Mutational analysis of a minibinder against a bacterial dihydrodipicolinate reductase N-terminal domain-containing protein

Target sequence: MSYRVIQWATGAMGKTCLRAVIDHPDLELAGLYVYNPAKVGRDAGDIARRPATGVIATNEIEAILQLEADVVLHTAQLDAPYCRHNADICRLLASGKNVISINGHSYPQFWGQEYLRAFEEACREGGSSLLGGGLNPGFITDKIATIATSICLDIEHIEVTETIDCRIMQNPDYVFDMLGFGKPGDGLDPNDPTWGPAELMNGMYSEVVAHLARRLGYALQRVETDHVMYPASAAIDTSAGRIDKGGVSHTNWRWHAIVDGSRRITQSIHWIMEKAHLNDPDYTTWEVRVRGLPCIDFKIDLGLTDDHAYRTMPEQYGVAGSLVNAIPGLVEAPPGIREVPLGDLFRAPSSAAS

Starting binder sequence: MTREELLKFIEEKKKEYAKVVEEAKADPDKTKKETWKLVFNGKGIIFIAEKFEKIAKTDPDVDIDELFRNLDEDLENAIDDYKGM

The predicted pose of the binder on its target:
Amino acid sequence: MSYRVIQWATGAMGKTCLRAVIDHPDLELAGLYVYNPAKVGRDAGDIARRPATGVIATNEIEAILQLEADVVLHTAQLDAPYCRHNADICRLLASGKNVISINGHSYPQFWGQEYLRAFEEACREGGSSLLGGGLNPGFITDKIATIATSICLDIEHIEVTETIDCRIMQNPDYVFDMLGFGKPGDGLDPNDPTWGPAELMNGMYSEVVAHLARRLGYALQRVETDHVMYPASAAIDTSAGRIDKGGVSHTNWRWHAIVDGSRRITQSIHWIMEKAHLNDPDYTTWEVRVRGLPCIDFKIDLGLTDDHAYRTMPEQYGVAGSLVNAIPGLVEAPPGIREVPLGDLFRAPSSAAS
Amino acid sequence: MTREELLKFIEEKKKEYAKVVEEAKADPDKTKKETWKLVFNGKGIIFIAEKFEKIAKTDPDVDIDELFRNLDEDLENAIDDYKGM
Repeated sequence: MSYRVIQWATGAMGKTCLRAVIDHPDLELAGLYVYNPAKVGRDAGDIARRPATGVIATNEIEAILQLEADVVLHTAQLDAPYCRHNADICRLLASGKNVISINGHSYPQFWGQEYLRAFEEACREGGSSLLGGGLNPGFITDKIATIATSICLDIEHIEVTETIDCRIMQNPDYVFDMLGFGKPGDGLDPNDPTWGPAELMNGMYSEVVAHLARRLGYALQRVETDHVMYPASAAIDTSAGRIDKGGVSHTNWRWHAIVDGSRRITQSIHWIMEKAHLNDPDYTTWEVRVRGLPCIDFKIDLGLTDDHAYRTMPEQYGVAGSLVNAIPGLVEAPPGIREVPLGDLFRAPSSAAS
Repeated sequence: MTREELLKFIEEKKKEYAKVVEEAKADPDKTKKETWKLVFNGKGIIFIAEKFEKIAKTDPDVDIDELFRNLDEDLENAIDDYKGM
């Protein structure tokens, strides 16, 4: 028995997912949606660098809605405002297709009841389910951090950390203009919600910490941010160019779920050009730290074997795996926004519970 | 594909996206955010093209067909990421 899969978008992440679907013996590619007009009319195999599939790329959602399929892998790029893709996702759900998004949407009521109602009505109409998949959000928060709580008698704080080494990025416009590296310390405020990167990051990662608080039964008061930029301790030579001493060399993005007046859950994302401002210079890509009884520390890196040349990063294979492996459970789930069953978890005490 | 054909392809892509960048800067109907996004991504596409151009000009032993396949994929990914794809 095979699951019928529609791939939605073919950027770097989406193309990796498309290849995984084409290569998987228990999956059948049923459709391909592309945003780029130059890809319209091409065979999915050509786009994926695989043999011909007979599935032709379209940029017309109506053609996708009419297909019979079990699931859509929705891999469109995160955009602003955060709700940008909601209408298309709802139409896919209402048409009877389950949807796995790489952009969250696990806790839409954080943004308002109208967002929750829209997804739930679409799921009811289609008899379908929505899952937020991927690595972050997804794997690291909805699974690893959540499951870690199952052995805790008490939780003071959960911190989920991602660290991204920006020294290897080669495009100076991206590094210096978009990401803000090298700017003087008073020339850019990461807490300005109108700064493009802040708008993008705040949309998704505010929901992430709120969702984890809900999973554990906490009464969430609010999400707070206190994003921090650090100055270069000395001049730094990077692949994109030189950063002078005092220019931004490290951004720590932080979102906090506030429970009972304190920071209970933090998502941190570090963009680094130097290790000087890290608490631990021997960092991993992801870390989940629980301060509680007991304390827990998960450190996770991803790698690839060295037995052939890979053109994509291990994280992209991980995202594709997380989506593909979620398909059977999503198809079997009752309609609605899916919560991945993880068994027994920490339960917030009544003093902190909703 | 020959080295010369690859270099011609690259030059055509650089010209195409240079034009996209200039048209975005000159378009009065685009918002400041729309203009920034088009200019930023167009320059990123040109950067990729220039990176591959350097390899094609400086490495006499490079497999030109493989270089083109990699260039073509990197350009597609950059264009799709730009368009939210």

All structures and binding effects described here were predicted by computation, not measured in a laboratory.

1. Relative to the starting design, F40M/K83Y was computed to be positive for binding. In binder helix 2, F40 had rested against target D173, Y174 and M178, whereas M40 kept only D173. In helix 3, K83 had only grazed target N36 and P37, while Y83 packed against both and Y35. The new aromatic packing may have outweighed the losses, which included the salt bridge from binder E73 to target R19, although neither mutation was tested alone. Both were carried forward.

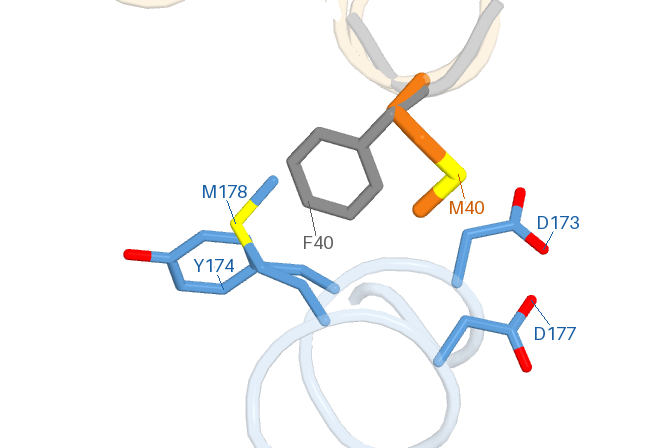
Binder mutation F40M, with the old side chain in gray, the new one in orange, and target D173, Y174, D177 and M178 in blue. In every panel, a dashed line is a polar contact in that particular model; the discussion ignores those that don't recur across predictions.

2. Per the model, E73D/D74W probably lowered affinity sharply relative to the best design so far. Both original helix 3 residues had formed salt bridges with target R311, and the variant could not be placed reliably on the target. Shortening one acid and replacing the other with a bulky indole plausibly disrupted this charge pairing.

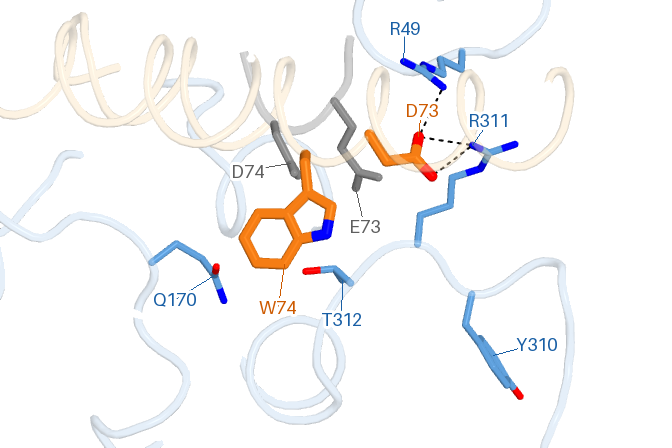
E73D/D74W with target R49, Q170, Y310, R311 and T312.

3. In this binder, K32P/G84S was predicted to boost binding greatly. Position 32 in helix 2 made no lasting target contact as either lysine or proline. At the end of helix 3, G84 had only brushed target Y35 and Q77, whereas S84 packed against Y35. Binder W36, R69 and E73 also gained contacts with target P197, R49 and K15, respectively. Serine may have supplied a small packing surface that glycine lacked, but an indirect effect of proline was also possible. Both mutations were retained.

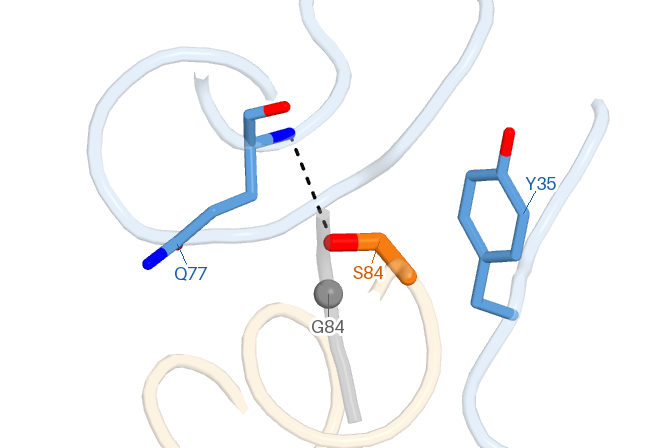
G84S with target Y35 and Q77.

4. The model indicated that, if F47M/N70E were made, binding would probably be compromised. In helix 2, the F47 ring had lain across target Q170, N171 and P172; M47 met N171 and Y174 instead. In helix 3, N70E exchanged a hydrogen bond to target R311 for a salt bridge, but binder E73 lost its own bridge to that arginine. The new charge may therefore have added little, while flexible methionine perhaps fitted less well than a flat ring.

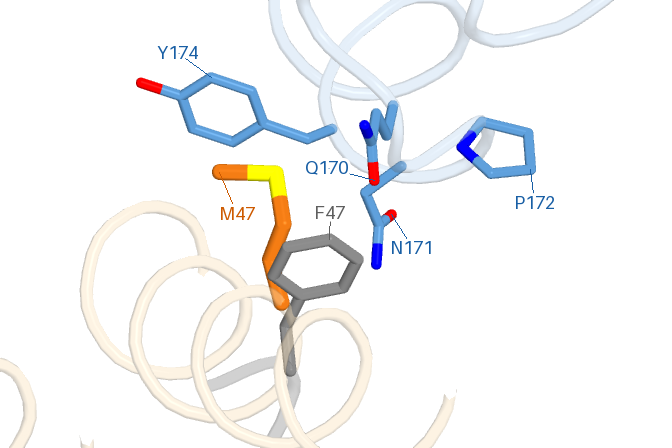
F47M with target Q170, N171, P172 and Y174.

5. For N41L/R69D, the predicted direction of binding was downward. N41 in helix 2 had lightly touched target Q77, and L41 found no steady partner. Position 69 in helix 3 kept its backbone hydrogen bond to target R49, but the new acid formed no salt bridge. Binder K33 switched from target E199 to D79 and A80, while binder W36 and M40 lost packing against target P197 and D173, respectively. Contacts at the mutated positions did not clearly explain the decline.

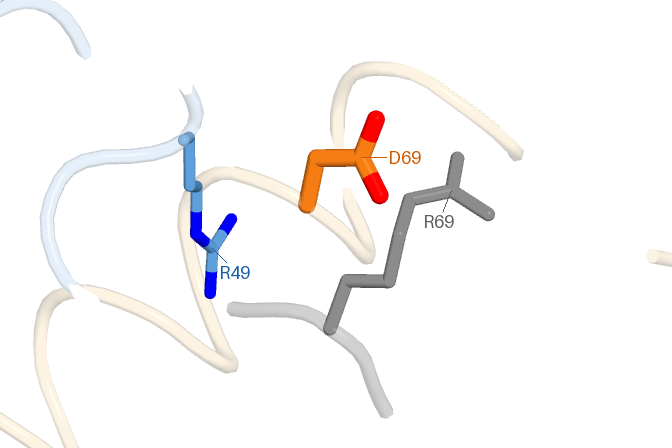
R69D with target R49.

6. Against the best design so far, K43Q/M85Y was computed to be strongly negative for binding. Position 43 in helix 2 remained in marginal contact with target D173 but lost its complementary positive charge. At the binder's C-terminus, M85 had made a backbone hydrogen bond to target R84, whereas Y85 lay against target D79. Binder E73 also lost its salt bridge to target K15. Either the lost charge or a terminus displaced by the large ring could have contributed.

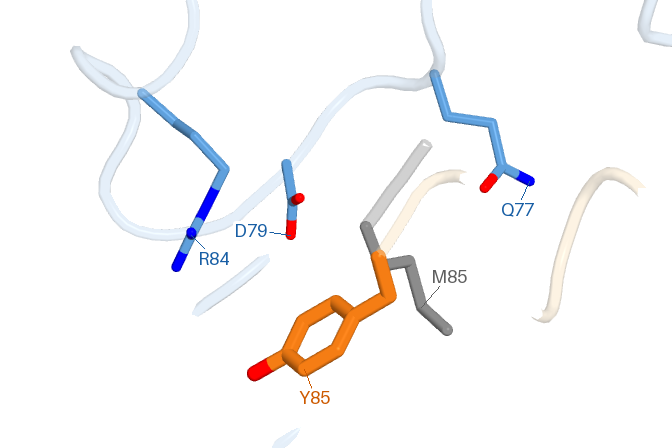
M85Y with target Q77, D79 and R84.

7. According to the model, M40L/E73K probably caused a large drop in affinity. L40 preserved packing against target D173 and added Y174. Binder E73 had formed salt bridges with target K15, R19 and R311, whereas K73 merely rested against R311. Placing a positive charge among these basic residues seemed the likelier cause, though the two mutations were not separated.

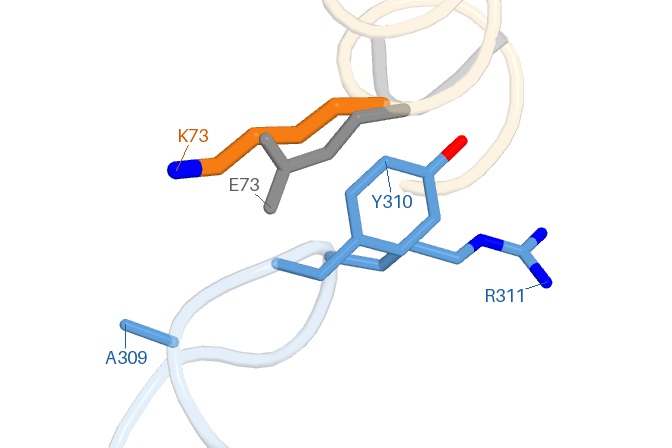
E73K with target A309, Y310 and R311, with the old binder superposed on the new pose.

8. In this binder, F52L/E76R was expected to reduce binding severely. F52 in helix 2 had only skimmed target R311, but E76 in helix 3 had paired with target K15 and R42 and packed against K39. No dependable binding arrangement emerged for the variant. An arginine there would presumably have replaced attraction to this basic patch with repulsion.

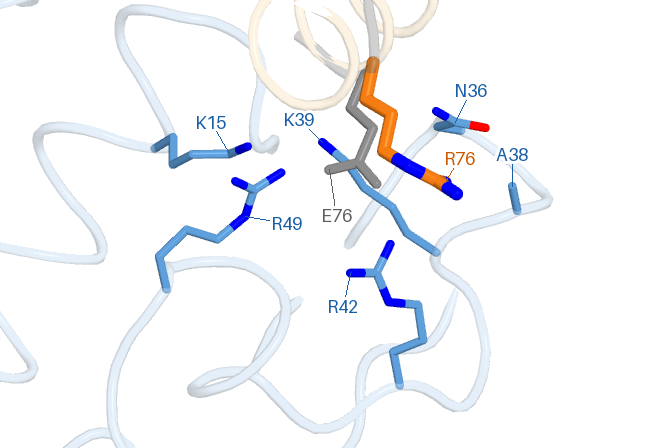
E76R with target K15, N36, A38, K39, R42 and R49, with the variant superposed on the earlier design's pose.

9. Were F47R/D72R introduced, the calculation suggested, binding would be heavily compromised. Binder F47 had covered target Q170, N171 and P172, and D72 in helix 3 had formed a salt bridge with target R49. The variant's position on the target was uncertain. Loss of aromatic packing and a like charge facing R49 were both plausible causes.

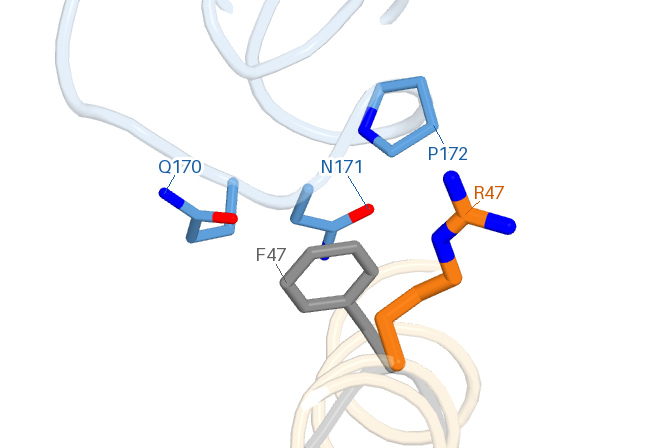
F47R with target Q170, N171 and P172.

10. With M40D/D80Q, predicted binding moved steeply downward. D80 in helix 3 had hydrogen-bonded to the target backbone at T10, G11, Y35 and N36 and formed a salt bridge with target K39. The longer, neutral glutamine was probably ill suited to a site where backbone amides could surround a carboxylate. M40D also put an acid where methionine had packed against the acidic target D173. The complex could not be modelled with confidence, so new contacts could not be assigned.

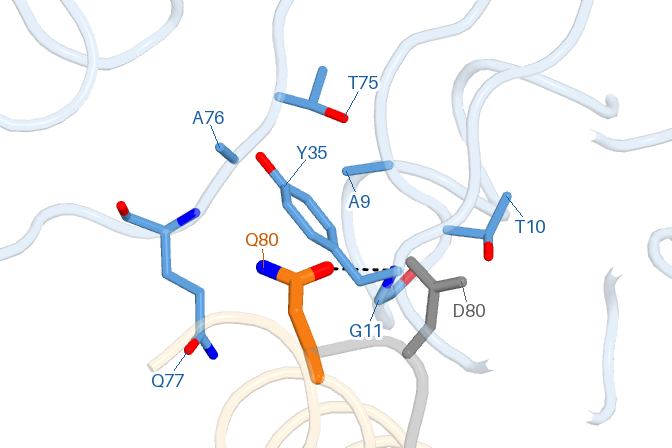
D80Q with target A9, T10, G11, Y35, T75, A76 and Q77.

11. Compared with the best design so far, the computed effect of F47H/M85W on binding was strongly negative. H47 kept the packing against target Q170, N171 and P172 and added a hydrogen bond to the Q170 backbone, while W85 kept the backbone bond to target R84. These local contacts did not account for the result. Losses elsewhere may have mattered: binder E73 parted from target K15, and binder D80 lost its bond to the backbone of target T10.

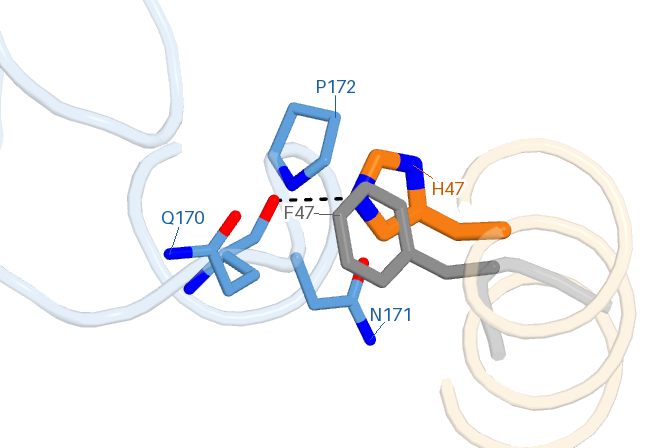
F47H with target Q170, N171 and P172.

12. Per the model, N41A/M85L probably boosted affinity. A41 gave up the asparagine's faint contact with target Q77, and L85 preserved the backbone hydrogen bond to target R84. Elsewhere, binder K51 gained a hydrogen bond to target Q170, and the backbone of binder D81 gained one to target Q77, although binder D80 lost its bonds to the target backbone at G11 and Y35. The benefit may have been indirect, through helix-favoring alanine or a better-seated terminus. Both mutations were carried forward.

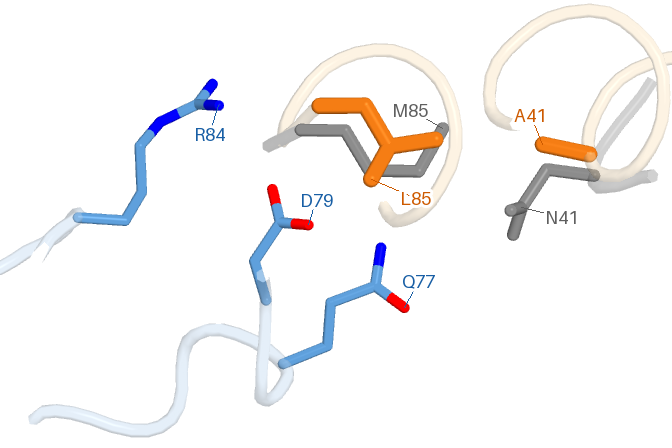
N41A/M85L with target Q77, D79 and R84.

13. In this binder, Y83F/L85F greatly reduced modelled binding. Y83 had packed against target Y35, N36 and P37, whereas F83 scarcely reached Y35. F85 lost the backbone bond to target R84 and made only glancing contacts, and binder D81 and S84 lost interactions with target Q77. The C-terminal end appeared to have loosened, whether from the missing hydroxyl at position 83 or the larger side chain at 85.

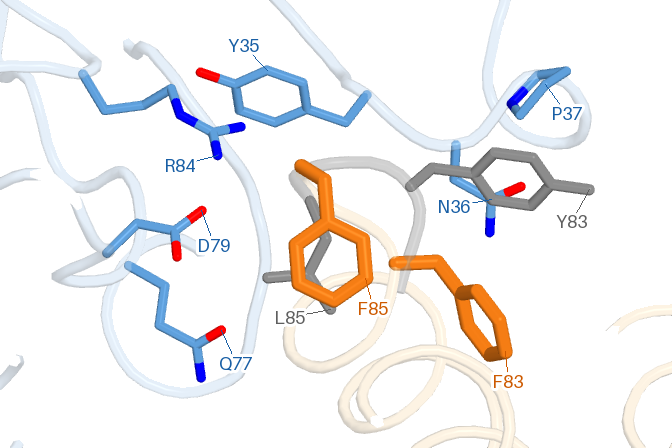
Y83F/L85F with target Y35, N36, P37, Q77, D79 and R84.

14. The prediction was that, if K43D/D72S were made, binding would probably be badly compromised. D43 placed a negative charge close to target D173, where lysine had offered an opposite one. S72 lost the aspartate's salt bridge to target R49, and binder E73 lost its bridge to target R311. Added repulsion and lost attraction may have acted together.

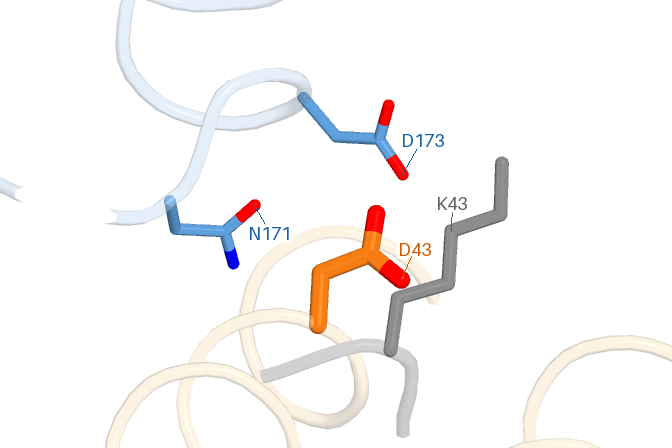
K43D with target N171 and D173.

15. For G44R/N70D, predicted binding showed no clear shift in either direction. Position 44 in helix 2 only grazed target N171 as either glycine or arginine. D70 still packed against target R311 and replaced the asparagine's hydrogen bond with a salt bridge. A further acid perhaps added little because binder E73 and D74 already engaged that arginine. The mutations were not retained.

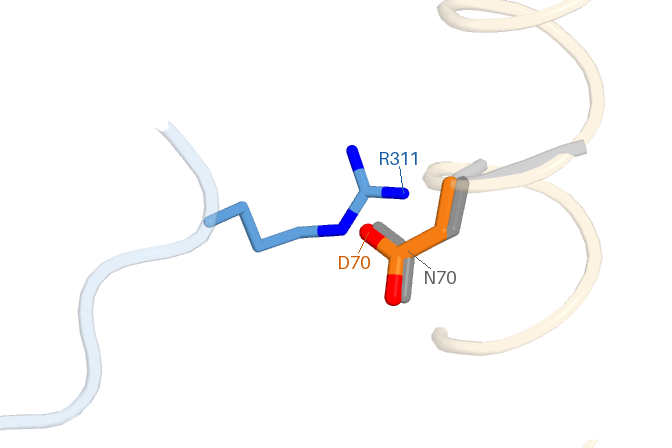
N70D with target R311.

The best design overall was variant 12, which carried K32P/F40M/N41A/K83Y/G84S/M85L. It had a confidently modelled interface and was predicted to bind far better than the starting design.

Final binder sequence: MTREELLKFIEEKKKEYAKVVEEAKADPDKTPKETWKLVMAGKGIIFIAEKFEKIAKTDPDVDIDELFRNLDEDLENAIDDYYSL

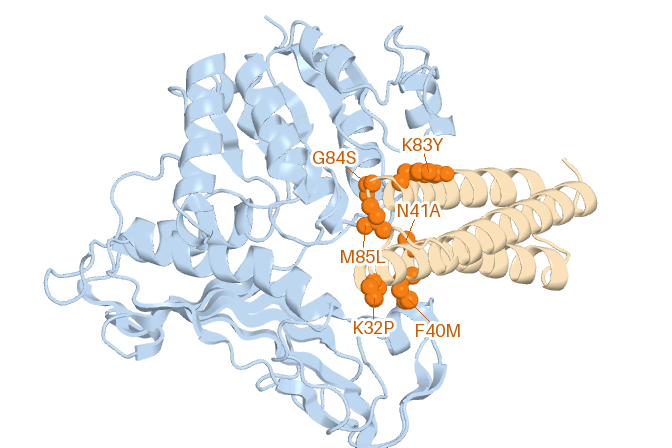
The final complex, with the target in pale blue, the binder in pale orange and side chains that differ from the start as orange spheres.

The predictions favored an acidic face on binder helix 3, with D72, E73, D74 and E76 meeting target K15, R19, R42, R49 and R311, and with D80 engaging target T10 and K39. At the C-terminal end, they favored tyrosine at 83 against target Y35, N36 and P37, serine at 84 and aliphatic leucine at 85. On helix 2, the preferred design placed F47 across target Q170 to P172, W36 against M178 and M40 against D173, while binder K33, K37 and K51 made polar contacts with target E199, D79 and Q170, respectively. The predictions disfavored variants that removed or reversed the helix 3 acids, put an acid at 40 or 43 near target D173, replaced F47 or Y83, or placed an aromatic residue at 85. Because mutations were always tested in pairs, these preferences at individual positions remained inferences.